Researcher: The target is a Cupin type-2 domain-containing protein from Dactylosporangium.

Target sequence: MGRGPNRPVGDVDVFRWDDYEGVTALPFRAMWYQVPAGGQSPEDEHPELELSIVVQGDAAVSIDGREPVDVRTGDAFLLESGERHVVHNRRPDEPLVVFSAYWHDPSEVQHG

Starting minibinder: MKKLTEEILEIVRKIIDAIDKLIEKLAKKIAEAEKEEDKEEVLQDLKDFRSFVKEIKELMEELLKKNSQ

Co-folded model of the target and the binder:
Amino acid sequence: MGRGPNRPVGDVDVFRWDDYEGVTALPFRAMWYQVPAGGQSPEDEHPELELSIVVQGDAAVSIDGREPVDVRTGDAFLLESGERHVVHNRRPDEPLVVFSAYWHDPSEVQHG
Amino acid sequence: MKKLTEEILEIVRKIIDAIDKLIEKLAKKIAEAEKEEDKEEVLQDLKDFRSFVKEIKELMEELLKKNSQ
């Protein structure tokens, strides 16, 4: 696997594209991560918008404590700025693999 | 989940375009590594990453196709 270093968050393995030397400045940042079988990510929130695609497995995503929404391989979900989210792996027998691209909302850029 | 808005689909198109540029840069890095001795591990890592990035592109293209019909 041509991956950068694993930077785990809880039990979730996280591989950021920014850590790969061949990557130029992109208009977004990207990562992929693995949630262990039957596990879940820690609750997270960030100012970046995040578009995620399930690469392998069956997920459920809860946003701001709302009822989880099922997301299957090939499906995508969008996390808006500041939304608290947890990604659950619905499969007891295989890792969940997710690709995410994330970026700051251009309308919120302050001049500095 | 088949309810992606036009705004989200535009973002997907921008991501695909950026991924195409990344694939081009990876192709150049692979060509450079093929010219050098003792770069076999680096070459394999680059090829593996390129394969993964291409897979992501295919998934994103499929997402557009499903939502553009």
């Amino acid at each position: 696997m041509g991956r950068g270093p694993n930077r785990p968050v809880g039990d979730v393995d996280v591989f950021r594209w920014d850590d790969y030397e061949g990557v130029t400045a992109l208009p977004f940042r990207a990562m992929w991560y693995q949630v262990p079988a039957g596990g879940q990510s820690p609750e997270d929130e960030h100012p970046e918008l995040e578009l995620s695609i399930v690469v392998q497995g069956d997920a459920a995503v809860s946003i701001d404590g709302r009822e989880p929404v099922d997301v299957r391989t090939g499906d995508a979900f969008l996390l808006e700025s500041g939304e608290r989210h947890v990604v659950h792996n619905r499969r007891p027998d295989e890792p969940l693999v997710v690709f995410s691209a994330y970026w700051h909302d251009p309308s919120e850029v302050q001049h500095g | 989940m088949k309810k992606l808005t036009e705004e989200i689909l535009e973002i997907v198109r921008k991501i695909i375009d950026a991924i195409d540029k990344l694939i081009e840069k990876l192709a150049k890095k692979i060509a450079e590594a093929e010219k050098e001795e003792d770069k076999e591990e680096v070459l394999q890592d680059l090829k593996d990453f390129r394969s993964f990035v291409k897979e992501i592109k295919e998934l994103m293209e499929e997402l557009l196709k499903k939502n553009s019909q």

Modeller: All structures and binding outcomes here are computational predictions, not measurements.

Researcher: Is the K14E variant predicted to bind more strongly?

Modeller: Yes, so it becomes the baseline. Lys14, in the binder's first helix, has no lasting contact, whereas glutamate grazes the target's loop residues Pro27 and Phe28. Binder Ile8 also reaches target Trp103, and binder Lys25 meets target Gly22. The benefit may be indirect, since no salt bridge appears.

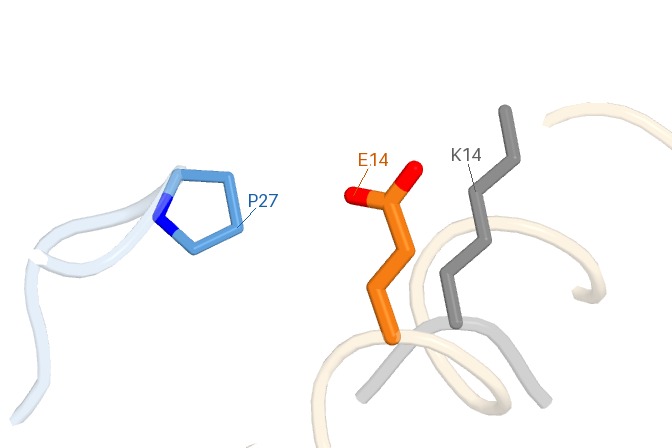
K14E beside target Pro27, with the old side chain gray, the new one orange and target residues blue. Here and below, any dashes link polar atoms that lie close in one sampled model; the description keeps to bonds found in a majority of the models.

Researcher: Is D45E, in the second helix, favourable or unfavourable?

Modeller: Neither; it looks neutral in the prediction, so the baseline stays. Aspartate skims the target's Met1 and Gly2, and the longer glutamate skims Gly2 and Tyr20. This position seems peripheral.

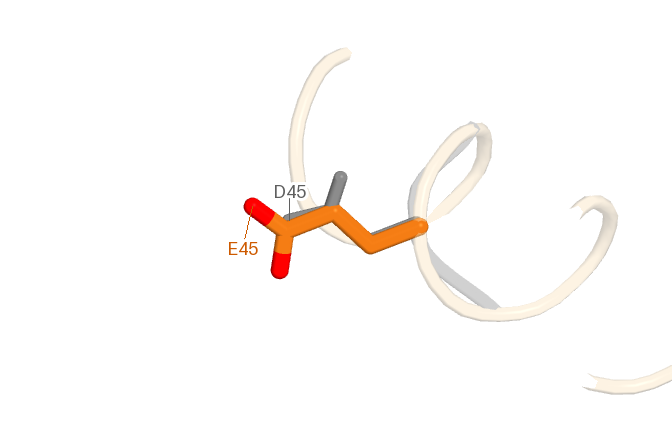
D45E with the old binder laid onto the new pose, and no target residue near enough to draw.

Researcher: Does F52V+E55M gain or lose affinity?

Modeller: It loses predicted affinity and is dropped. In the baseline, Phe52 lies against the target's strand residues Trp32, Val55 and Val97, and binder Glu55 against Val55. The variant cannot be placed reliably, so its contacts explain nothing and neither mutation can be singled out.

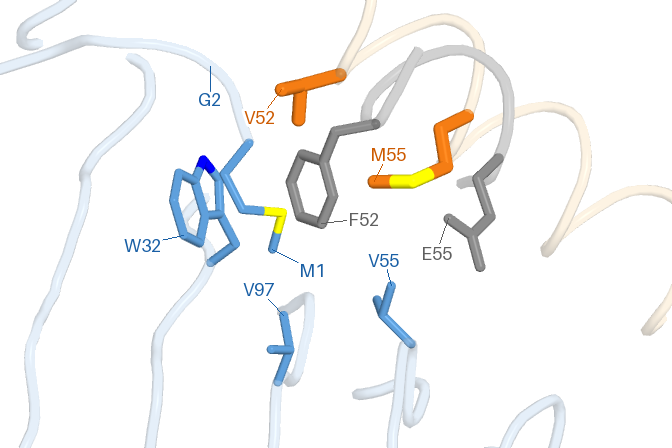
F52V+E55M with target Trp32, Val55 and Val97.

Researcher: Is K25A a stronger binder?

Modeller: No, it is expected to bind about as well, and we keep the baseline. Lysine rests against the target's Gly22, which alanine only brushes, and binder Ile8 leaves target Trp103. The long, charged side chain appears dispensable.

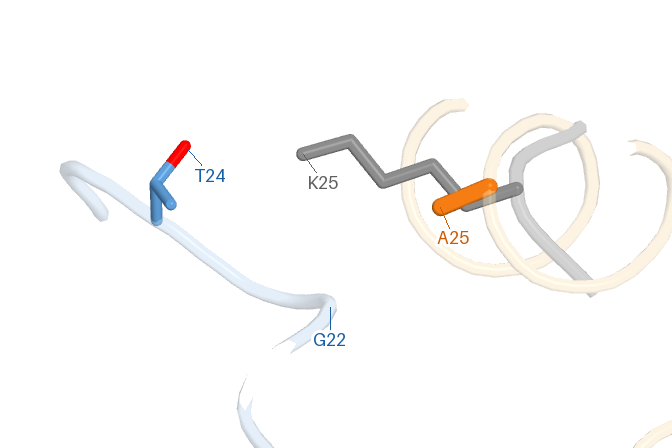
K25A near target Gly22 and Thr24.

Researcher: Is F52V+I56V favourable for binding?

Modeller: It is computed to be neutral, leaving the baseline in place. The binder shifts: Val52 keeps the target's Trp32 but trades Val55 and Val97 for Gly2 and Trp17. Val56 retains isoleucine's contact with target Phe99 and adds Trp17 and Trp32. Smaller hydrophobic residues can apparently be accommodated here, so Phe52 is not indispensable.

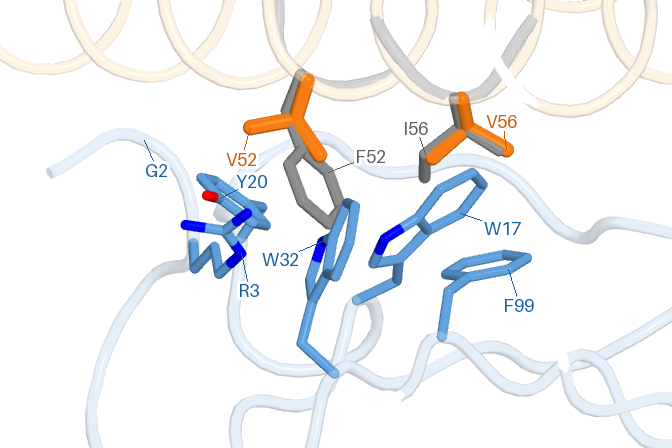
F52V+I56V near target Trp17, Trp32 and Phe99, with the old binder laid onto the new pose.

Researcher: What happens to affinity with I11M+K25T?

Modeller: It gains a great deal in the prediction, making this the new baseline. Ile11 reaches only the target's Trp103, while the longer, flexible methionine also covers Pro27 and Phe28. Thr25 lets go of target Gly22. Binder Met1 meets target Ala76, and binder Lys2 forms a salt bridge with target Glu80. Methionine's wider nonpolar reach is a plausible cause, though this round doesn't isolate it.

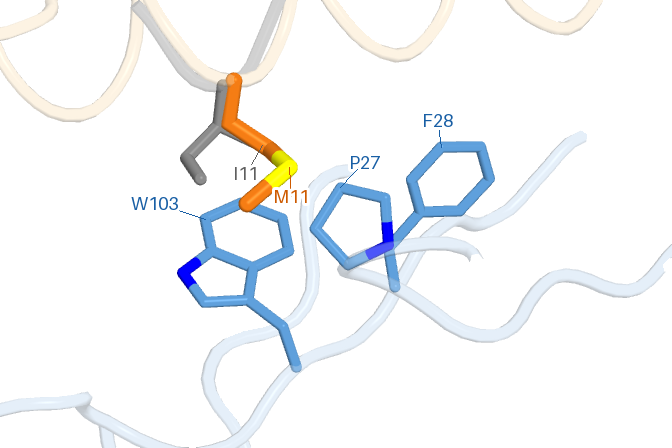
I11M with target Pro27, Phe28 and Trp103.

Researcher: Does M11Y+E55K bind more strongly?

Modeller: No, it is predicted to be much weaker and is discarded. Tyr11 holds the target's Trp103 but loses Pro27 and Phe28, perhaps because a rigid ring cannot follow methionine's path. Lys55 loosens the contact with target Val55, and binder Lys2 loses its salt bridge. Either mutation could contribute.

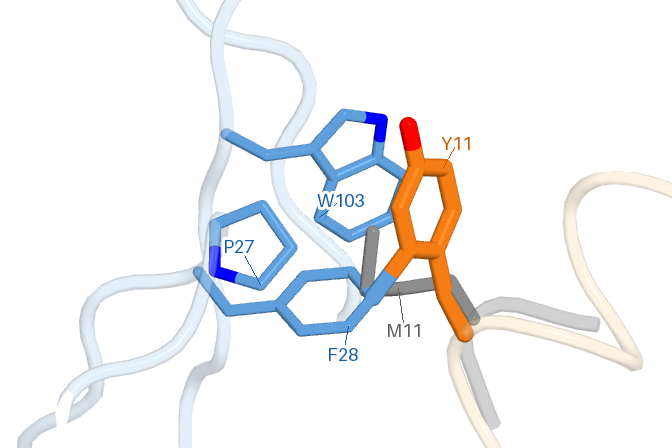
M11Y with target Pro27, Phe28 and Trp103.

Researcher: Is D48L+E55H favourable or unfavourable?

Modeller: Unfavourable in the model, so the baseline stands. Asp48 just reaches the target's Met1, whereas leucine finds no lasting partner. His55 replaces glutamate's packing against target Val55 with a hydrogen bond to its backbone. That bond may not offset an exposed leucine and the lost packing.

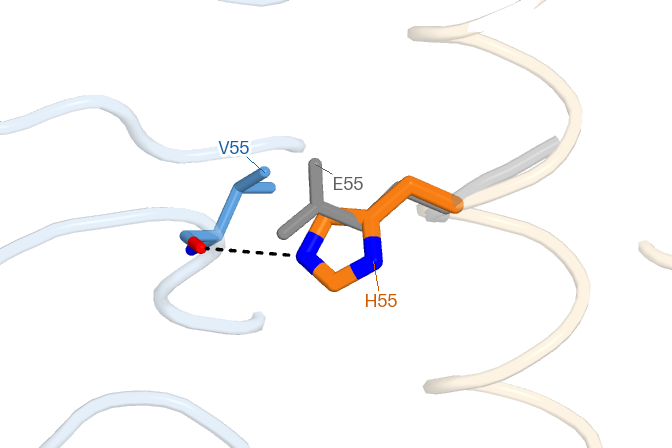
E55H beside target Val55.

Researcher: Does L46F+F52M gain or lose affinity?

Modeller: It is expected to lose affinity, and we set it aside. Leu46 sits clear of the target, and phenylalanine merely grazes target Glu21. Met52 keeps the target's Trp32 but gives up Met1, Val55 and Val97, while binder Met11 slips off target Pro27 and Phe28. The reduced nonpolar coverage may explain it.

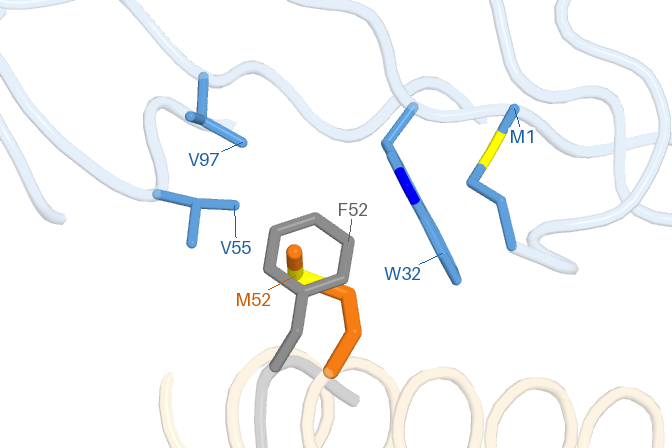
F52M with target Met1, Trp32, Val55 and Val97.

Researcher: Is M1S+I8F a stronger binder?

Modeller: No, its predicted binding is far weaker, so it is dropped. The binder's Met1 normally lies against target Ala76 and Phe77, and Ile8 against target Leu78 and Trp103. The variant has no trustworthy placement. Serine may remove useful packing, or phenylalanine may crowd the site, but both are guesses.

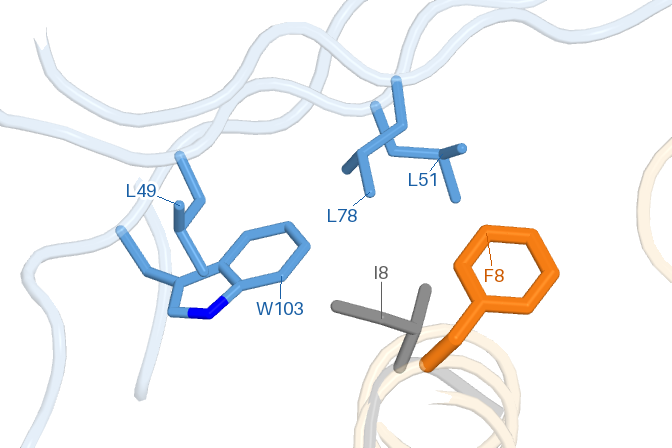
I8F laid onto the baseline pose, near target Leu49, Leu51, Leu78 and Trp103.

Researcher: Is A18G+L22F favourable or unfavourable?

Modeller: Favourable in the prediction, and it becomes the baseline. Leu22 touches only the target's Trp17, while phenylalanine also engages Tyr20, Val23 and Trp32, a largely aromatic cluster suited to a ring. Gly18 loosens alanine's contacts with target Trp17, Leu26 and Phe28, and binder Ile19 gains target Phe99. The added packing seems to outweigh a lost salt bridge from binder Lys29 to target Glu21, though the mutations' shares are unknown.

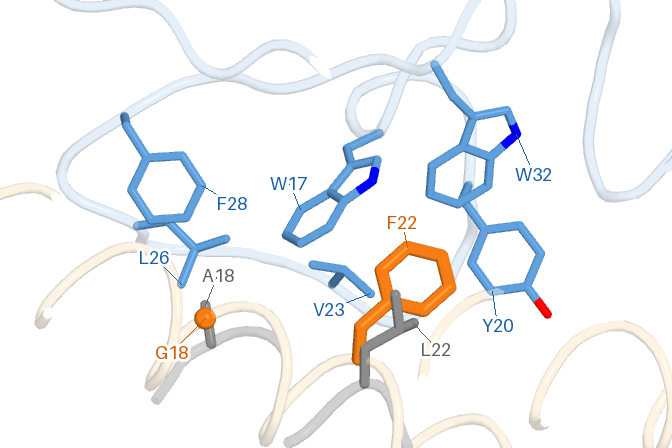
A18G+L22F among target Trp17, Tyr20, Val23, Leu26, Phe28 and Trp32.

Researcher: How does affinity change with I19A+L59A?

Modeller: Predicted affinity falls sharply, and the baseline stays. Ile19 spans the target's Trp17 and Phe99, and alanine reaches neither. Ala59 touches target Ile53 instead of leucine's partner, Val55. Binder Phe22 also loses target Trp32. Shortening both side chains probably leaves the hydrophobic interface underfilled.

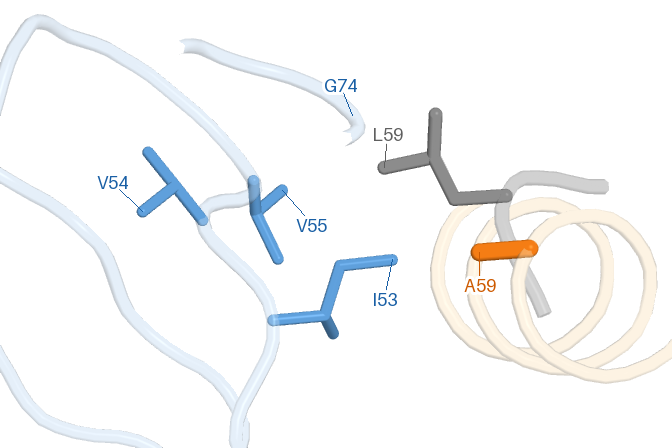
L59A near target Ile53, Val54, Val55 and Gly74.

Researcher: Does I19A+E36D bind more strongly?

Modeller: No, it is modelled as much weaker and is not kept. Binder position 36 lies in a loop, away from the target with either residue. Ala19 loses target Phe99 and only skims Trp17, and binder Phe22 again leaves target Trp32. Both rounds with I19A suggest that isoleucine's bulk matters.

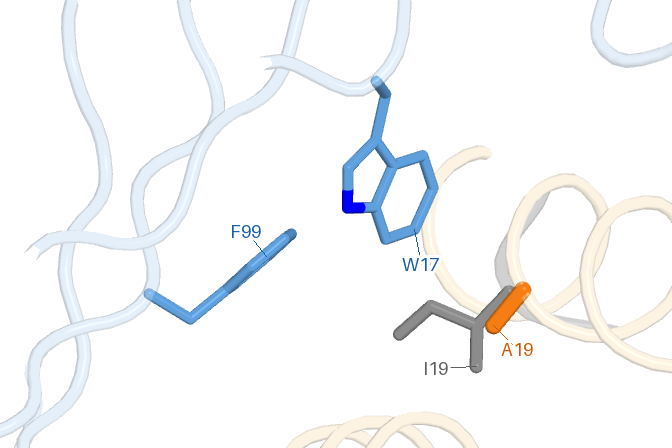
I19A with target Trp17 and Phe99.

Researcher: Is F49H+L59G favourable for binding?

Modeller: It is predicted to be strongly unfavourable, so the baseline holds. Phe49 sits against the target's Arg3, Tyr20 and Trp32. The more polar histidine keeps Arg3 and Tyr20 and hydrogen-bonds to Gly2's backbone, but loses Trp32. Gly59 leaves target Val55 and hardly reaches Ile53; glycine may also destabilise the helix. Both changes could hurt.

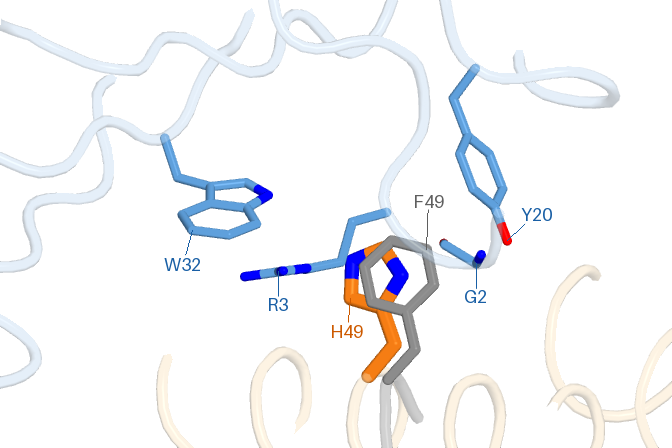
F49H with target Gly2, Arg3, Tyr20 and Trp32.

Researcher: Does D45N+I56T gain or lose affinity?

Modeller: It loses heavily in the prediction and is discarded. Asp45 has no lasting contact in this baseline, and asparagine only brushes target Glu21. Ile56 nestles among the target's Trp32, Val55 and Phe99; threonine keeps Phe99 and hydrogen-bonds to Trp32, but loses Val55. The binder shifts, pulling its Met11 off target Phe28 and its Ile19 off target Trp17. Since similarly sized valine was tolerated alongside F52V, polarity is the likelier problem.

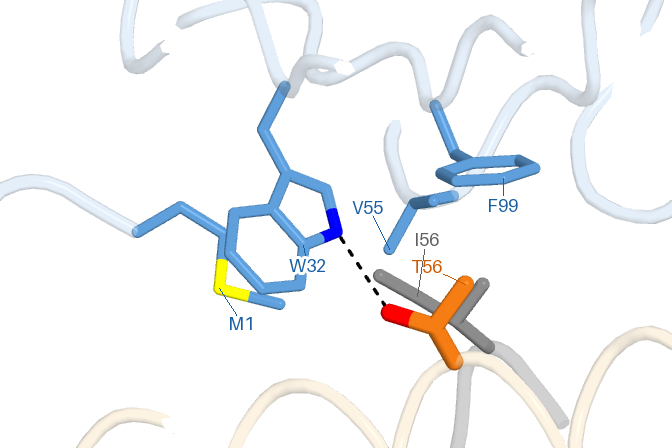
I56T with target Trp32, Val55 and Phe99.

Researcher: Is F52Y+L59I a stronger binder?

Modeller: No, it is computed to be far weaker and is dropped. Tyr52 keeps the target's Trp32 but trades Val97 for Gly2 and Arg3, and Ile59 moves from target Val55 to Ile53. Binder Ile15 and Ile19 both lose target Phe99. The added hydroxyl or the altered branching may disturb how the helices sit.

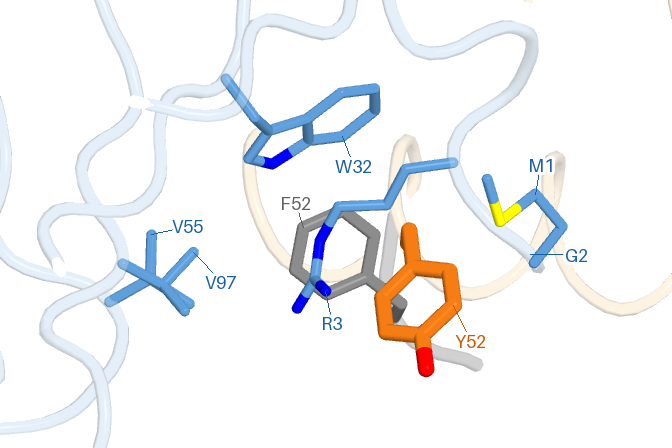
F52Y near target Gly2, Arg3, Trp32, Val55 and Val97.

Researcher: Which design is best overall?

Modeller: The one carrying I11M+K14E+A18G+L22F+K25T. It has a confidently modelled interface and is predicted to bind far better than the start.

Final sequence: MKKLTEEILEMVREIIDGIDKFIETLAKKIAEAEKEEDKEEVLQDLKDFRSFVKEIKELMEELLKKNSQ

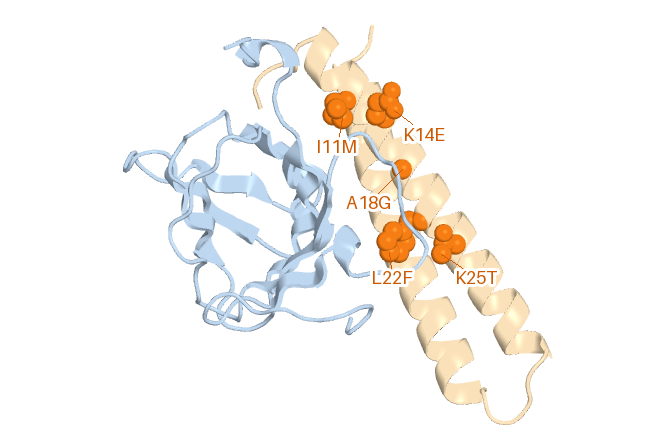
The final complex, with the target pale blue, the binder pale orange and mutated side chains as orange spheres.

Researcher: What does this target want from a binder?

Modeller: The predictions favour broad hydrophobic packing from both helices. On the first, they favour Ile8 against target Leu78, flexible Met11 across target Phe28 and Trp103, Ile15 and Ile19 around target Phe99, and aromatic Phe22 among target Trp17, Tyr20 and Trp32. Glu14 helps beside target Pro27, while position 25 tolerates small residues.

On the second, they favour Phe49, Phe52 and nonpolar Ile56 around target Trp32, with Leu59 against target Val55. Binder Met60 and Leu63 extend that face, though neither was varied.

Most of this evidence comes from paired mutations, but it argues against shrinking binder position 19 or 59, placing rings at 8 or 11, and adding polarity at 49, 52 or 56. Variants that trade packing for a new hydrogen bond are consistently predicted to bind worse.